Engineer: How can a helical binder cover exposed hydrophobic side chains while satisfying the histidines, charges and loop backbone around them? That is the problem at this site on a DNA-binding ferritin family protein.

The target is: MDAKTQYQTELKRSEQEHHQPTAGAMIGHVTANLWLHQLKIEQVRLFAKGPVSLFMDQYGLRWQNQEESFFQQLNQALVSENELVPTTTEQLIEFSMLAEDGAKKYLDGSEQLFDLLHDFDTQLLFITRAIKLAQVADHYGEAELLIKLASWIKKQIALGQRFLGHELNEGLYNEEDDDE

The starting minibinder, 93 residues long, is: RRRRAVGLSLREFMRRLFEIVEEFVARFGERGAPLRWRILRILWQVIVRLYRRRDLSAAEFRREVRREIERELSGYSEETRRFFRDRMDEMMS

A model of the two together, with the target as the first chain:
Amino acid sequence: MDAKTQYQTELKRSEQEHHQPTAGAMIGHVTANLWLHQLKIEQVRLFAKGPVSLFMDQYGLRWQNQEESFFQQLNQALVSENELVPTTTEQLIEFSMLAEDGAKKYLDGSEQLFDLLHDFDTQLLFITRAIKLAQVADHYGEAELLIKLASWIKKQIALGQRFLGHELNEGLYNEEDDDE
Amino acid sequence: RRRRAVGLSLREFMRRLFEIVEEFVARFGERGAPLRWRILRILWQVIVRLYRRRDLSAAEFRREVRREIERELSGYSEETRRFFRDRMDEMMS
């Protein structure tokens, strides 16, 4: 069976597994988000002005390196469970839920940093679902990696929110709605 | 208070979007499955962008969400557009 045929078989399997999302399918969203987020961090590192430039000088590369490490480890965990791995930019873009916007490089540094924190919080929504699916499937290696990733992300959100002078959940998914 | 979006938090909106696209795949089967994640991404990004606009009233939020979803899904079949229109209206009502 040649490589093109094997890849078409993979694509058909990927579509079937997305009828009722498996742990592997949800982790594919997590890895795609990690991949895209690294590029968004790079944009902020290069273009943020003011105090955020110093914040990104200190933490920006650490964020990218940590996300790359989790990206690689989660991909290996997928292989270890004989699950599909998105490996092309087309697949990674298709599975990512993060928004890219080149114009954002011209916003205030604080707005650029907050966009990255919101992206971190978006990732947590997918990571939480992936943890539950991995645990149900007895894929405990995947669950362990995802729990460590979630913990690390929460620490980065807290760090960034404090830097911005925000409450922890200010502007994020868990911010409480106020009634009038 | 300051947020008027039908009493749902942004997290609750996203949970419901996941449920809506899963329902879409269940209803349309293999015809719907290839579209699921593209449509989820579209709806997700519209909701996040408009929810973060703190200058919008709840009525303005609902109107703008409907308008942008109609625009973004204009290239899909009427059956698909009707499905998401009805579910999004229900979610925001």

Analyst: Every structure and outcome here is computed rather than measured, with effects judged by comparing predicted interfaces.

Engineer: Take R15D+Q45L. Binder Arg15, on helix 1, has no steady contact, while Gln45, on helix 2, rests against target Ala99. Does predicted affinity stay intact?

Analyst: It actually increases, so this variant becomes the parent, the design that further mutations build on. Asp15 forms a salt bridge with target Arg129, and Leu45 keeps the Ala99 contact. Charge pairing and a more hydrophobic contact could both help, but their effects aren't separated.

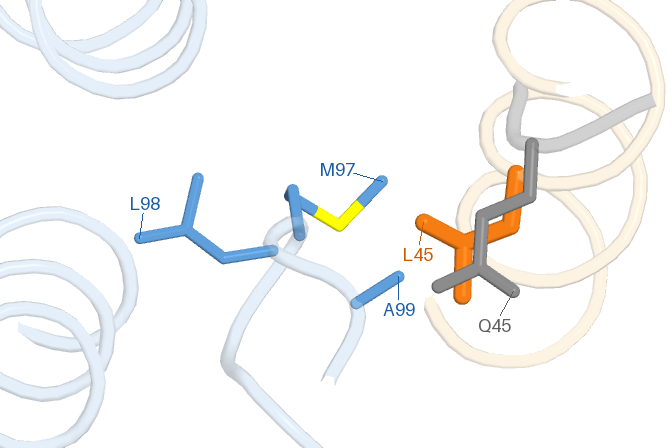
Q45L beside target Met97, Leu98 and Ala99, with the old side chain gray, the new one orange and target residues blue. Throughout, dashed lines are the polar contacts of just the one model drawn; a bond that most other predictions lack is treated as absent in the text.

Engineer: In R3Y+R41V, binder Arg3 lies in a loop against target Asp177, and Arg41 touches target Met97 and hydrogen-bonds to the Ser96 backbone. Is the variant predicted to be less sticky?

Analyst: Yes, far less, and no reliable binding arrangement emerges. Valine's side chain cannot make that hydrogen bond, a plausible cause, though Tyr3 may contribute.

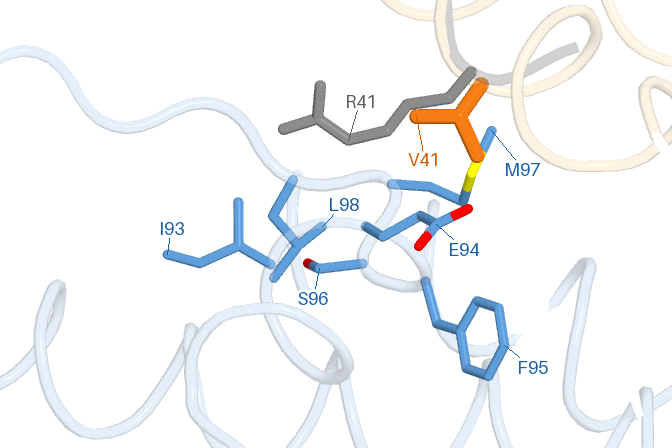
R41V laid onto the parent's pose, beside target Ile93 through Leu98.

Engineer: Binder Phe18 contacts target Phe126 and Arg129, while Glu22 grazes target Pro21. Does F18L+E22D weaken or strengthen the modelled grip?

Analyst: It weakens it. Leu18 retains only Arg129, Asp22 still grazes Pro21, and binder Trp44 also loses Phe126. Poorer coverage of that aromatic ring is the likely cost.

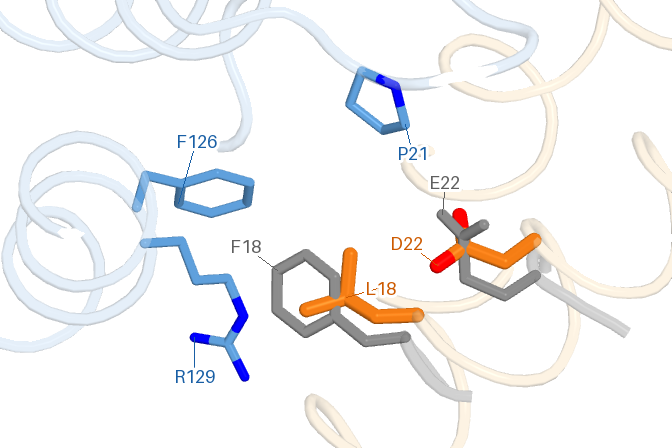
F18L+E22D with target Pro21, Phe126 and Arg129.

Engineer: Binder Val48, on helix 2, sits against target His118. In which direction does V48E push binding?

Analyst: Sharply upward in the prediction, making this the parent. Glu48 hydrogen-bonds to target His118 and Tyr173, whose polar groups probably suit a carboxylate better than valine. The binder also shifts, bringing its Phe18 against target Pro21 and His29.

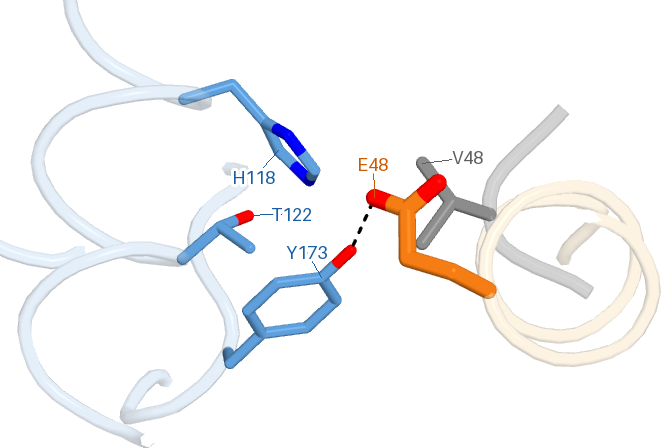
V48E with target His118, Thr122 and Tyr173.

Engineer: Binder Trp44 contacts target Met97, Leu125 and Phe126, and hydrogen-bonds to the Met97 backbone. What's the verdict on W44F?

Analyst: Unfavorable, with much weaker predicted binding. Phe44 touches target Thr122, Leu125 and Phe126 in a shifted pose, but loses Met97. Aromatic packing alone seems insufficient without tryptophan's larger ring system and NH donor.

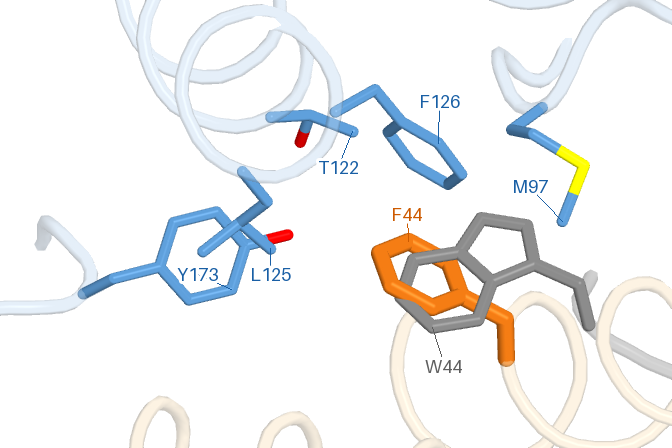
W44F among target Met97, Thr122, Leu125 and Phe126.

Engineer: Binder Glu22 and Glu23 both lean on target His19. Does E22L+E23R leave affinity intact?

Analyst: No, predicted affinity drops steeply. Leu22 meets target Pro21, Arg23 has no stable partner, and the binder moves, taking its Met14 off target Leu125 and Phe126. The substantial charge change may favor this other placement.

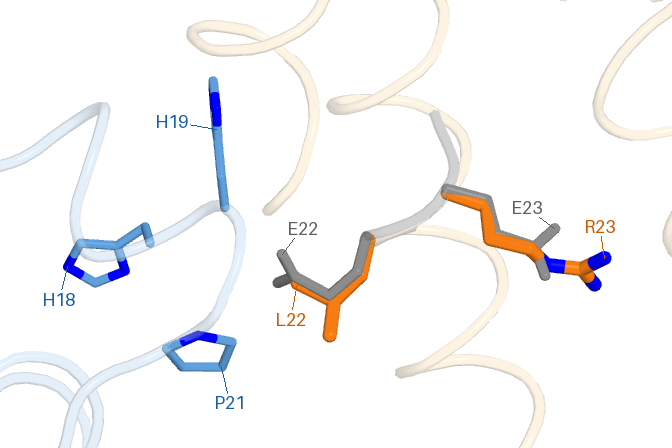
E22L+E23R near target His18, His19 and Pro21, with the parent laid onto the new pose.

Engineer: With E23S alone, replacing one of those neighbors of target His19, does the binder become less sticky?

Analyst: No, it is predicted to be about equally sticky, and the parent stays. Ser23 makes no lasting contact, suggesting that Glu23's contact contributes little.

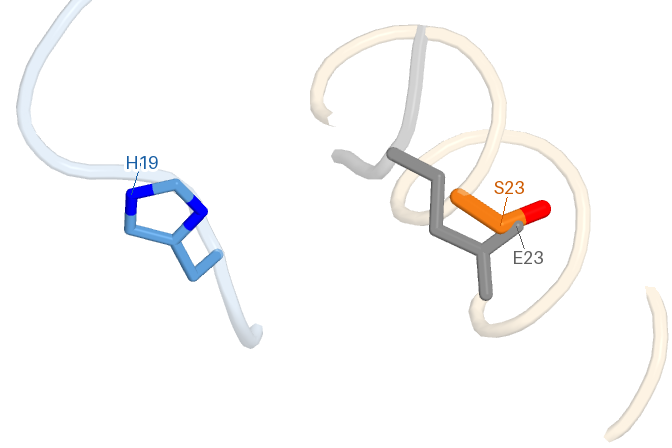
E23S beside target His19.

Engineer: Binder Met14, on helix 1, lies across target Leu125, Phe126 and Arg129. Does M14E weaken or strengthen the grip?

Analyst: It weakens the predicted grip. The pose shifts, and Glu14 keeps Leu125 and Phe126 but loses Arg129 despite their opposite charges. Placing a carboxylate against hydrophobic groups probably carries a desolvation cost.

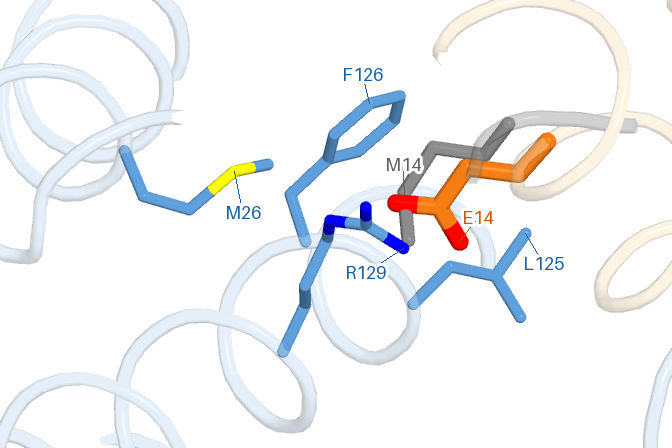
M14E with target Met26, Leu125, Phe126 and Arg129.

Engineer: Binder Glu19, like Glu23, touches target His19. Which way does E19R+E23D push binding?

Analyst: Predicted binding stays about where it is, so the parent is retained. Neither new side chain holds a target contact, and this edge of the interface appears tolerant.

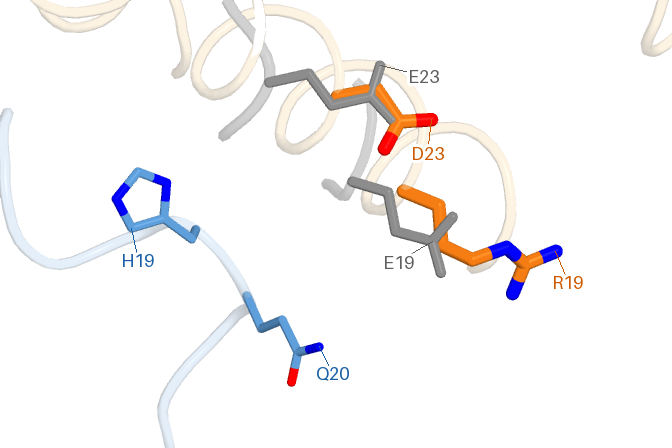
E19R+E23D near target His19 and Gln20.

Engineer: Back to binder Met14, against target Leu125, Phe126 and Arg129. What's the verdict on M14F?

Analyst: Unfavorable, with far weaker computed binding. Phe14 keeps those partners, but the binder shifts: its Leu10 loses target Leu125, and its Phe18 loses target His29 and Phe126. A rigid ring may disturb packing that flexible methionine accommodates.

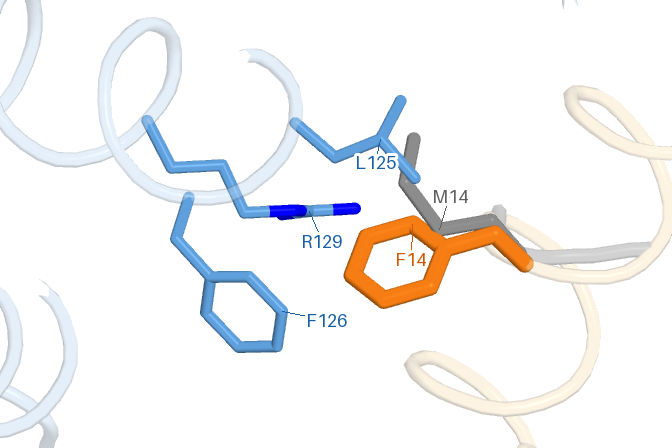
M14F beside target Leu125, Phe126 and Arg129, with the parent laid onto the new pose.

Engineer: Binder Leu40, within helix 2, rests on target Met97. Does L40P preserve affinity?

Analyst: No, predicted affinity drops. Pro40 only brushes Met97, and binder Arg41 loses its hydrogen bond to the target Ile93 backbone. Proline lacks a backbone NH and may distort the helix.

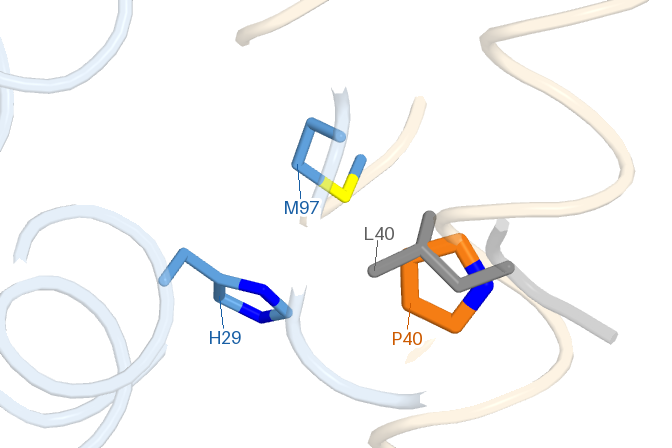
L40P with target His29 and Met97.

Engineer: Binder Leu45 contacts target Leu98 and Ala99, while Glu48 hydrogen-bonds to target His118 and Tyr173. With L45I+E48R, is the binder less sticky?

Analyst: Yes, far less in the prediction, which finds no dependable placement. Long, positive arginine probably cannot replace glutamate as a hydrogen-bond acceptor, though isoleucine's branching could also hurt.

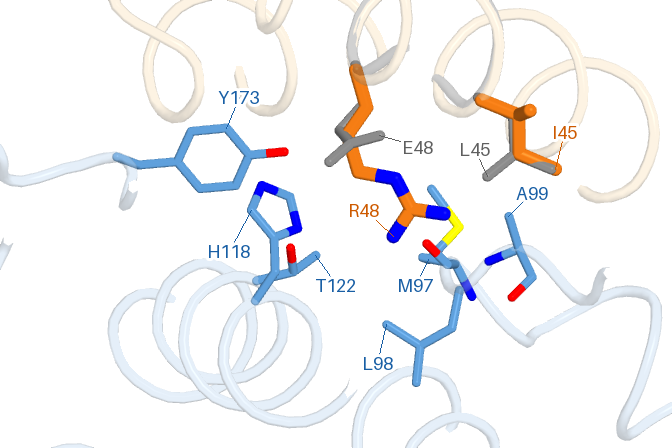
L45I+E48R laid onto the parent's pose, near target Leu98, Ala99, His118 and Tyr173.

Engineer: Binder Arg52 lies against target His118 and hydrogen-bonds to it, close to the like charge of target Lys104. Does R52K loosen or tighten the grip?

Analyst: It greatly loosens the modelled grip. Lys52 keeps the hydrogen bond but loses the packing, and the binder shifts. Arginine's flat guanidinium group may offer a surface that charge alone cannot replace.

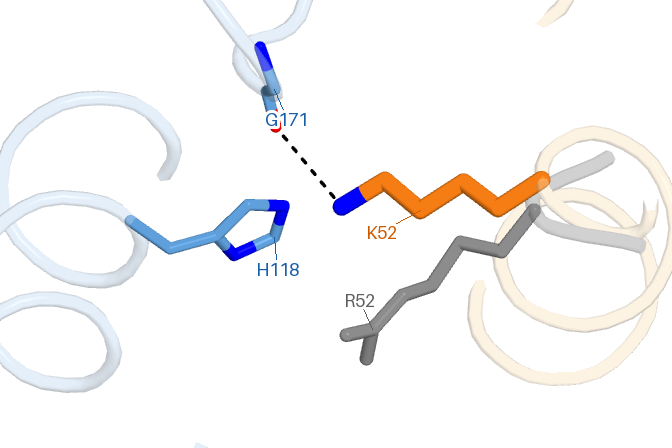
R52K near target His118 and Gly171, with the parent laid onto the new pose.

Engineer: Binder Arg3 now has no steady partner, while Phe18 nestles among target Pro21, Met26, His29 and Phe126. Where does R3H+F18I push binding?

Analyst: Steeply downward in the prediction, with no trustworthy pose. Both variants that remove Phe18 fare worse, suggesting that its ring matters, although neither isolates it.

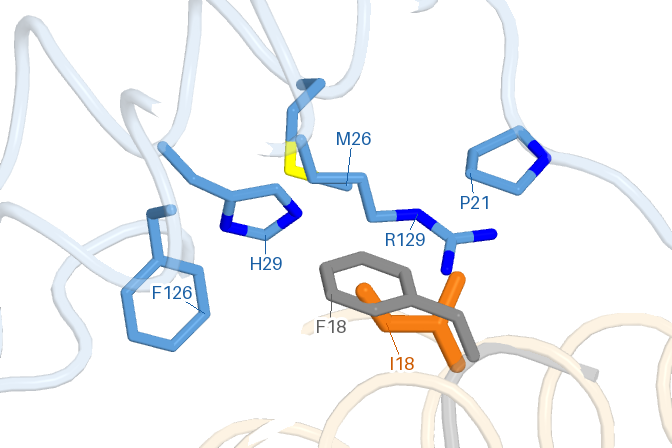
F18I laid onto the parent's pose, among target Pro21, Met26, His29 and Phe126.

Engineer: R3F+R41G replaces that same Arg3 along with binder Arg41, which hydrogen-bonds to the target backbone at Ile93, Ser96 and Leu98. What's the verdict?

Analyst: Unfavorable, with much weaker binding expected. In a shifted pose, Phe3 skims target Asp177 and Gly41 scarcely reaches target Met97. Losing the backbone bonds is the likely cause, and glycine may also loosen the helix, but a cost from Phe3 remains possible.

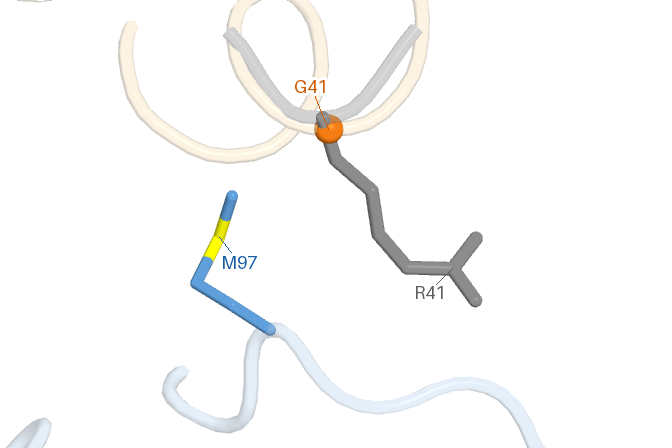
R41G beside target Met97, with the parent laid onto the new pose.

Engineer: Does L45M, changing only the binder leucine against target Leu98 and Ala99, leave affinity intact?

Analyst: No, predicted affinity falls sharply. Met45 finds no steady contact, and the binder's Leu10 and Met14 slip off target Leu125. Leucine's shape seems to matter beyond its hydrophobicity.

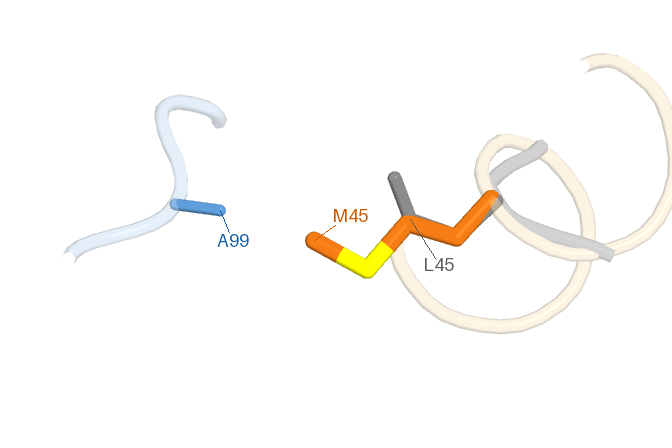
L45M beside target Ala99, with the parent laid onto the new pose.

Engineer: Binder Trp37, on helix 2, touches target Ala25, His29 and Phe95. Does W37Y weaken or strengthen the grip?

Analyst: It strengthens the predicted grip and is carried forward. Tyr37 keeps His29 and Phe95 and trades Ala25 for target Glu94. Binder Val25 and Ala33 reach target Ser14 and Lys12, and binder Arg36 hydrogen-bonds to the target Arg13 backbone. The smaller ring may let this end settle closer.

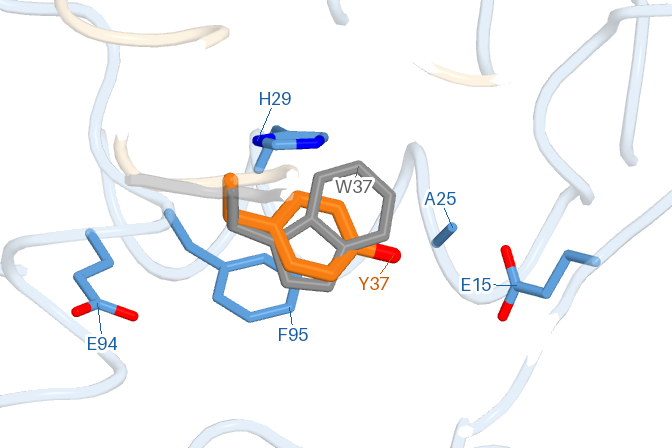
W37Y with target Ala25, His29, Glu94 and Phe95.

Engineer: Which design is best overall?

Analyst: The one carrying R15D+W37Y+Q45L+V48E, predicted to bind far better than the start, with a confidently modelled interface. Its sequence is: RRRRAVGLSLREFMDRLFEIVEEFVARFGERGAPLRYRILRILWLVIERLYRRRDLSAAEFRREVRREIERELSGYSEETRRFFRDRMDEMMS

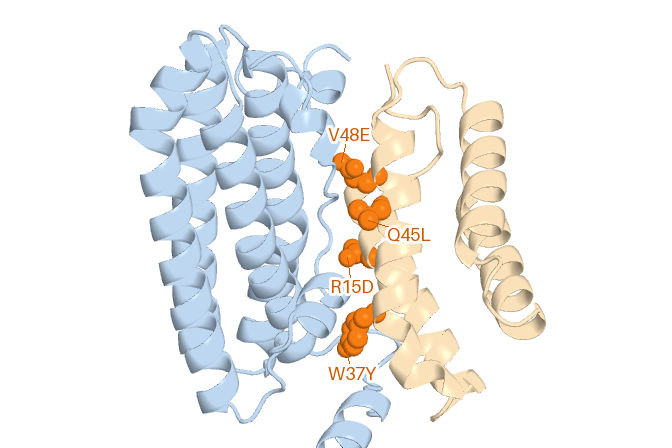
The final complex, with the target pale blue, the binder pale orange and side chains that differ from the start as orange spheres.

Engineer: What does this target want from a binder?

Analyst: On binder helix 1, the predictions favor flexible, nonpolar Met14 and aromatic Phe18 around target Phe126. Binder Asp15 pairs with target Arg129, though its own contribution is unresolved.

On helix 2, they favor Tyr37 against target His29 and Phe95, and leucines at 40 and 45 along the target loop from Met97 to Ala99. Binder Arg41 and Trp44 supply hydrogen-bond donors to the backbone in and beside that loop. Target His118 is best served by an acceptor at binder position 48 and arginine at 52.

Binder positions 19 and 23 look tolerant, although changing 22 and 23 together can be costly. The predictions argue against an acid or a rigid ring at 14, proline at 40, and removing the side chains that bond to the target backbone. Even conservative swaps at 44, 45 and 52 shift the binder and sharply reduce predicted binding, so shape deserves as much attention as chemical class.